A nanobody against ribosome-binding factor A

A glutamate near the end of a helix stands out on this face of ribosome-binding factor A, from the Parcubacteria group. Two loops of the starting nanobody meet it, and the site continues across a proline-containing loop and neighbouring strands. All structures and binding changes here are a computational model's predictions, not measurements.

Target sequence: MSNFRDIKIENRVKELSASFIEREASPSSLITVTRVLMSKDSKKAKIMISVLPKEKENAAYGFIKRNLGEMRKYISSSLKINPIPFLDVEIDEGEKNRQKIDELLNNS

Starting nanobody: QVKLEESGGGLVQAGGSLRLSCAASGRTSSIHQYGWFRQTPGKERELVAAILLSRGSTHYADSVKGRFTISRDNAKSTVYLQMNSLKPEDTAVYYCAAVDFRDSKLYWGPGTQVTVSS

Computed backbone of the complex, before any changes:
Amino acid sequence: MSNFRDIKIENRVKELSASFIEREASPSSLITVTRVLMSKDSKKAKIMISVLPKEKENAAYGFIKRNLGEMRKYISSSLKINPIPFLDVEIDEGEKNRQKIDELLNNS
Amino acid sequence: QVKLEESGGGLVQAGGSLRLSCAASGRTSSIHQYGWFRQTPGKERELVAAILLSRGSTHYADSVKGRFTISRDNAKSTVYLQMNSLKPEDTAVYYCAAVDFRDSKLYWGPGTQVTVSS
């Protein structure tokens, strides 16, 4: 089983997708790539994001959704591993809820 | 691990100025964005200003445009918020936030109080 290779690819995709977002996205929101979820057959990868402030969430999601092809090209040029999975993006609802709970508990 | 510490808050008269600092320590090399948020009791944190480090591009809330300036010193891993022409409605706890793409975390400082008296 190639669990080590799959974990290494997930980590690289996470780092490179975050790098792409930092290069291309608007500064009007803080976007965190929290996880990358690989499909069973390793042909697809879902980029999980958290966005602040909440009001900018839909705009950030839409920007990334429209730019998934360019993100894949960026990742492909950096990894030099074929095939690179096809990308999708989703809001990380679990991380969003965790951050809200932390905010309420810290009152900072 | 990244630690953020704000400084520079305090009491100031309306029309005055303050400069906030946010010093980042620890593994700061993969921080790619900073933001300043503010919060008043009973309200959610409001994004005030943000800076993307690779391009230096900035964002400001409409309520502070022309009065506040975010800037950075990469050598010191520090970001600043220059606040001019302060108004009583700028009174809040100001928080620094940072996004690190390597560990995929959003970091917060403990906050610094800014109080603007009329």

Numbering is sequential along each chain, with no antibody scheme. Substitutions are always in the nanobody, and each candidate is compared with the parent, the best design so far.

What do S54V, S104I and L106G do to the starting design? They bring a large predicted loss, with no reliable pose. In the parent, S54 hydrogen-bonds to the target's E22, S104 to the backbone of its V33, and L106 rests on its L52. Valine and isoleucine lack serine's hydroxyl and glycine has no side chain, so any of them could contribute.

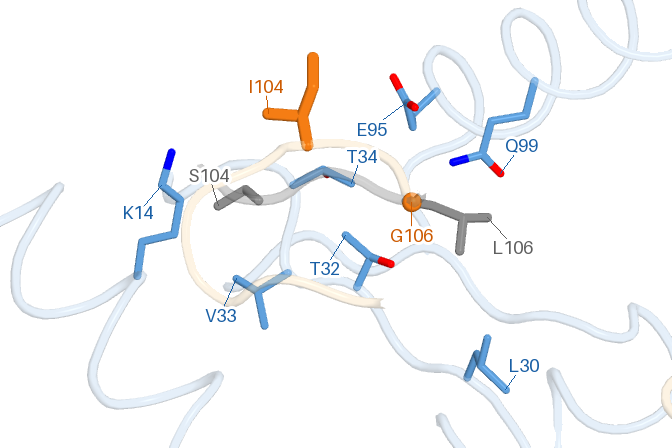
S104I and L106G laid onto the parent's pose near target K14, V33 and Q99, with old side chains gray, new ones orange and target residues blue. The close-ups each come from a single predicted structure, whose polar contacts are dashed; the text goes by what most predictions agree on, which may be fewer bonds.

How do L52P, F101P and R102M fare? The candidate ranks far worse and cannot be placed with confidence. The parent's L52 lies against target E22 and P27, F101 against target A18, and R102 forms a salt bridge with target E15. Methionine removes that charge, and the prolines may distort CDR2 and CDR3.

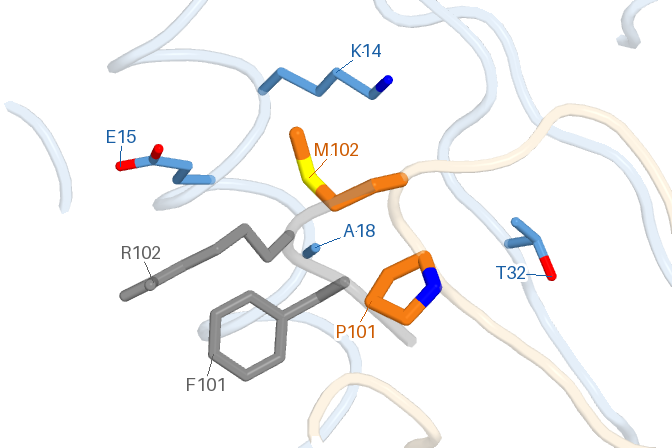
F101P and R102M beside target K14, E15 and A18.

What about S104D alone? Predicted binding is weaker. Serine touches target K14 and bonds to the target's V33 backbone, whereas aspartate lies against target T34 instead. New contacts from the nanobody's D103 and L106 do not make up for it, perhaps because a larger, charged group fits poorly beside this strand.

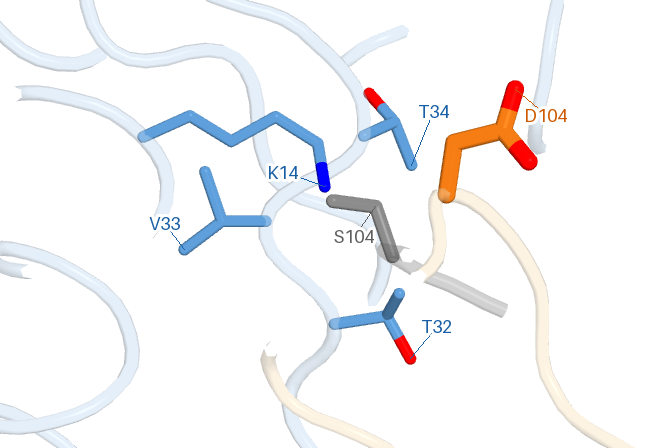
S104D with target K14, T32, V33 and T34.

What happens with H32F, L52I and S54R? They give a predicted gain and become the parent. F32 keeps histidine's contact with target E22, while I52 holds only target P27. R54 trades serine's hydrogen bonds for packing on E22, close to the like-charged target R23, and the nanobody's S104 loses its backbone bond. These contacts do not readily explain the gain, and no single substitution can be credited.

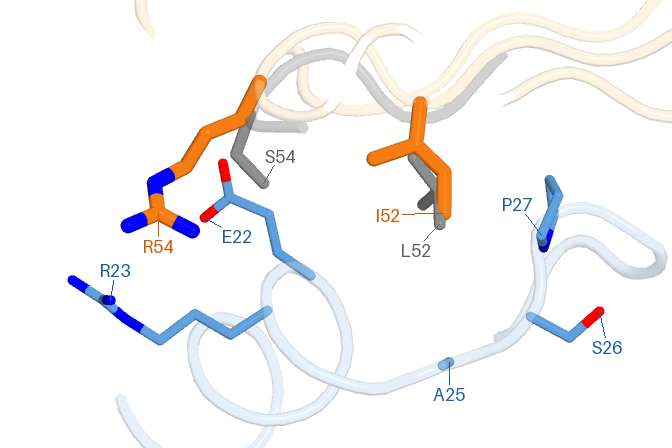
L52I and S54R near target E22, R23 and P27.

Where do Q33W, G35M and F101A lead? Predicted binding is much weaker, and no dependable pose emerges. The parent's Q33 bonds to the backbone of target S29 and touches target L30, which G35 only grazes. Added bulk may crowd this spot, while alanine removes the ring that meets target A18.

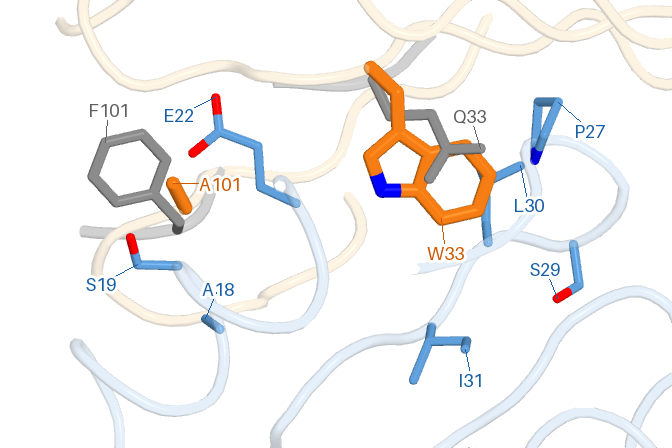
Q33W and F101A laid onto the parent's pose near target A18, S29 and L30.

How does the parent respond to G35W, I52M and H59Q? The predicted loss is large, with the pose left uncertain. I52 and H59 both rest on target P27 in the parent, and H59 also meets target S28. Flexible replacements may fit that loop less well, or tryptophan may lack room where glycine sits near target L30.

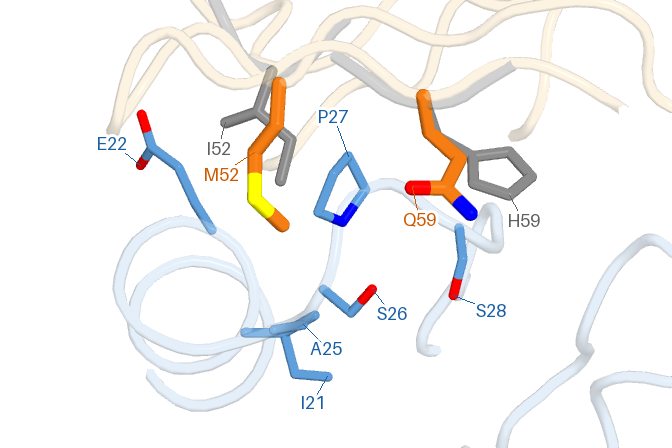
H59Q and I52M laid onto the parent's pose near target E22, P27 and S28.

What comes of F32L, Q33L and L106R? This candidate ranks far worse, without a trustworthy pose. It removes the ring against target E22 and the amide that bonds to target S29, and puts a charge where L106 skims the target's greasy L30 and L52. Each is a plausible cost.

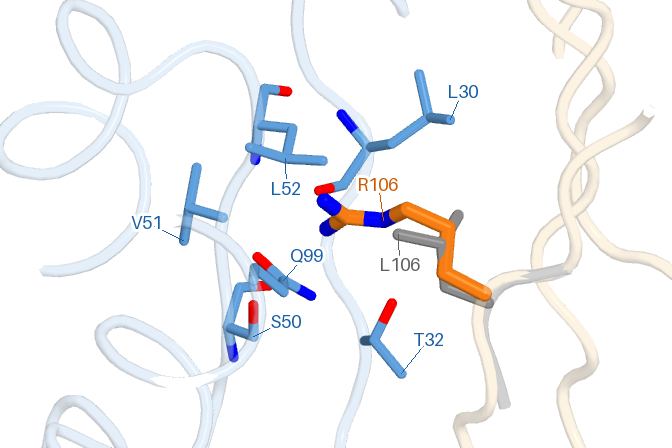
L106R laid onto the parent's pose near target L30, L52 and Q99.

What is the effect of F32R, R55K and H59V? Predicted binding is far weaker. R32 gains a salt bridge with target E22, and V59 still covers target P27 and S28. However, R55 bonds to the target backbone at E22, R23 and A25, and lysine keeps only R23, plausibly because it lacks arginine's broad fan of hydrogen-bond donors. The nanobody's Q39 and F101 also lose contacts.

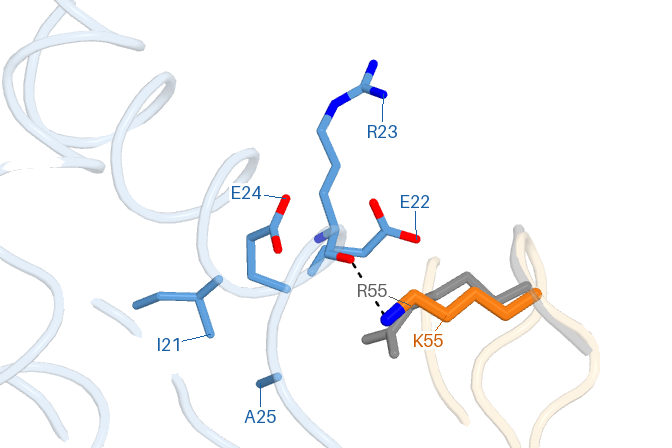
R55K beside target E22, R23 and A25.

How do S57F, F101Y and S104D compare with the parent? They rank much worse. F57 settles on target P27, which serine only brushes, and D104 touches target K14 and V33. Y101 no longer sits firmly on target A18, and the nanobody's Q39 leaves target N107. The earlier result makes D104 a suspect, though its share here is unknown.

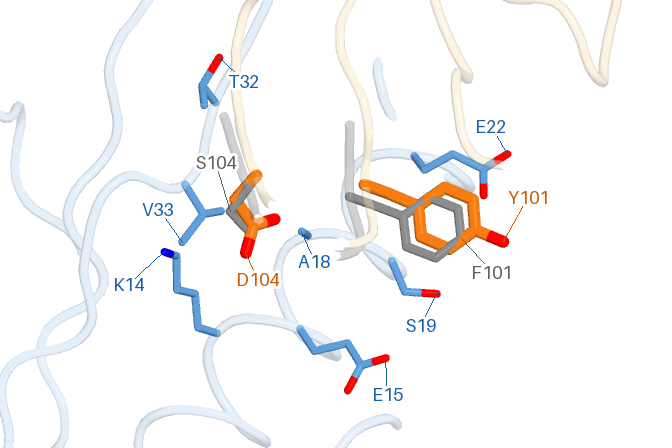
S104D and F101Y near target K14, A18, E22 and V33.

What does Q33N do by itself? It causes a large predicted loss. Asparagine keeps the amide but is a carbon shorter, and it loses both the bond to the target's S29 backbone and the packing on target L30. The nanobody's F101 also leaves target A18, while V99 and S104 gain contacts. Glutamine's reach seems to matter.

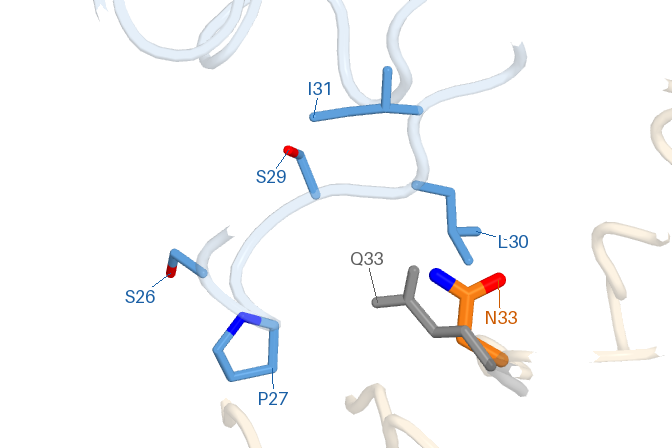
Q33N near target P27, S29 and L30.

And S104G alone? Predicted binding is stronger, so this becomes the parent. Serine's packing on target K14 gives way to light contact with K14 and the target's T32 to T34 strand. Meanwhile the nanobody's V99 gains packing on T32, and R55 on target R23. Removing the side chain may let CDR3 settle more comfortably.

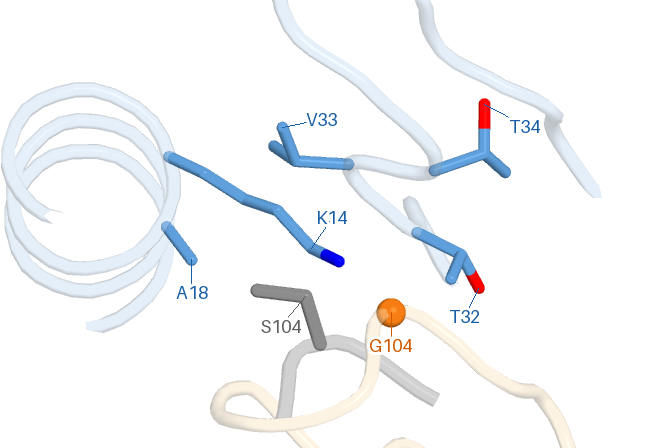
S104G with target K14, T32, V33 and T34.

What follows from G35P, I52S and R55K? The candidate ranks far worse, and its placement is unresolved. Serine offers little to replace I52's packing on target E22 and P27, lysine may miss some of R55's bonds to the target backbone, and proline could strain the nanobody near target L30.

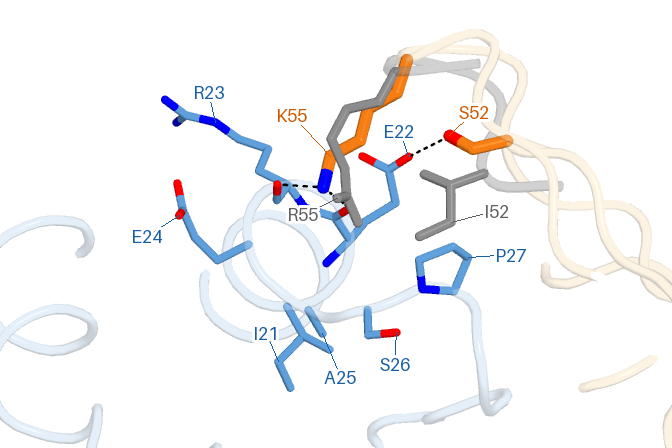
R55K and I52S near target E22, R23, A25 and P27.

How do I52F and F101K perform together? The pair ranks better and is carried forward. F52 extends isoleucine's contact with target E22 and P27 to A25 and S26, as suits a broad ring. K101 keeps phenylalanine's contact with target E15, adding a hydrogen bond to target S19 and a salt bridge with E22. The nanobody's R102 gains a backbone bond to target K14, while R54 loses a salt bridge it had formed with E22 and R55 its bond to target R23. Either substitution could supply the gain.

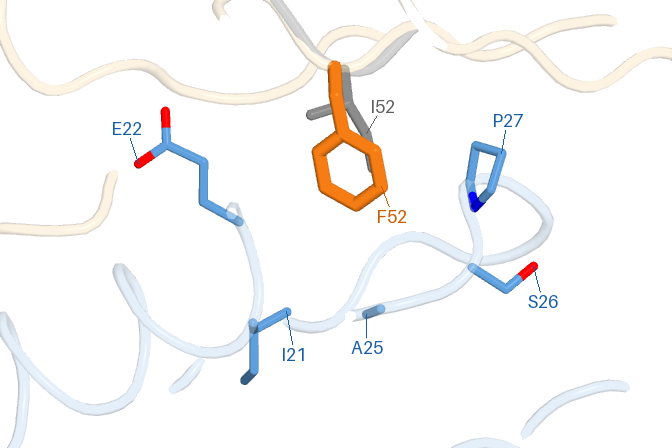
I52F beside target E22, A25, S26 and P27.

What do Q33N and D103A do to this parent? The result is a predicted loss. N33 again lacks the bond to target S29, and the nanobody's F52 slips off target A25 and S26, although the framework gains backbone bonds to target N107. Position 103 of the nanobody only grazes target K14 either way, so Q33N is the likelier cause.

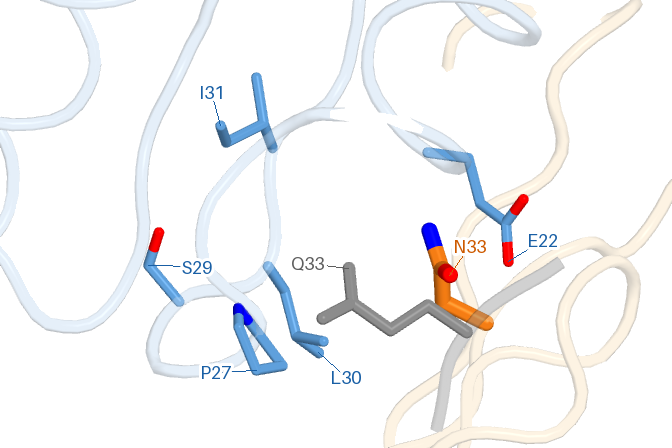
Q33N near target E22, S29, L30 and I31.

What about R54S with R102F? Predicted binding is essentially unchanged, and the parent stays. S54 hydrogen-bonds to target E22 where arginine packs. F102 swaps the salt bridge with target E15 for packing and keeps the backbone bond to target K14. Both positions may be tolerant, or the effects may cancel.

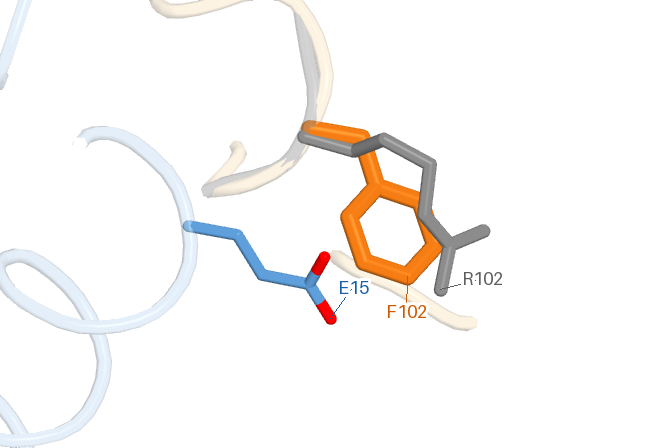
R102F beside target E15.

How do V99Q and G104Q fare? They rank worse. Valine packs on target L30 and T32, while Q99 leaves L30 and hydrogen-bonds to T32 and the target's I31 backbone. Q104 adds packing on target K14 and a bond to the target's V33 backbone. Yet the nanobody's F32, R54 and K101 lose contacts with target A18, E22 and S19 respectively, suggesting that the added bulk displaces it from the helix.

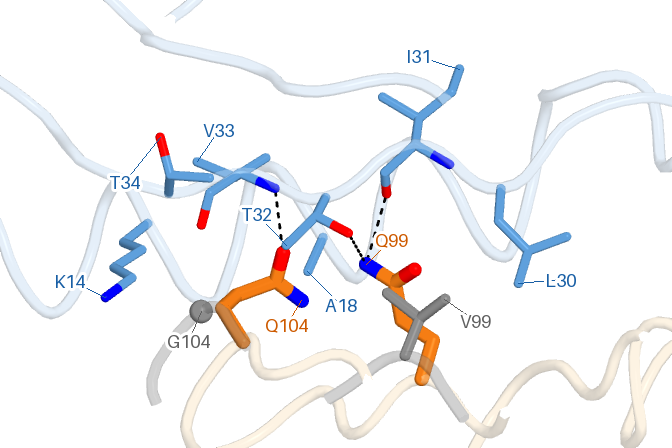
G104Q and V99Q near target K14, I31, T32 and V33.

The best design overall carries H32F, L52F, S54R, F101K and S104G. It ranks far better than the start, and its interface is predicted with confidence.

Final nanobody: QVKLEESGGGLVQAGGSLRLSCAASGRTSSIFQYGWFRQTPGKERELVAAIFLRRGSTHYADSVKGRFTISRDNAKSTVYLQMNSLKPEDTAVYYCAAVDKRDGKLYWGPGTQVTVSS

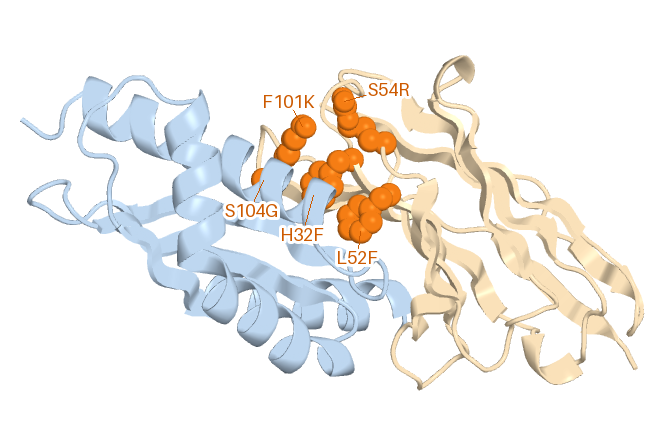
The final complex, with the target pale blue, the nanobody pale orange and side chains that differ from the start as orange spheres.

What does this target want from a binder? The predictions favor surrounding its E22 and the loop that follows, using aromatic rings at nanobody positions 32 and 52, lysine at 101 for the salt bridge, and arginine at 55 for the target backbone. These preferences come from combined substitutions. The evidence is cleaner for glutamine at 33, long enough to reach target S29, and for glycine at 104 beside the target's strand. The nanobody's F37, V99, L106 and W108 provide hydrophobic cover for target L30 and L52, while its positions 54 and 102 appear more negotiable.

The predictions disfavor asparagine at nanobody position 33 and aspartate at 104. Other bulk at 104, lysine at 55, prolines in the binding loops and any replacement of G35 appear only in combinations that rank worse, so they warrant caution. Extra salt bridges or hydrogen bonds need not bring a predicted gain when contacts elsewhere are lost.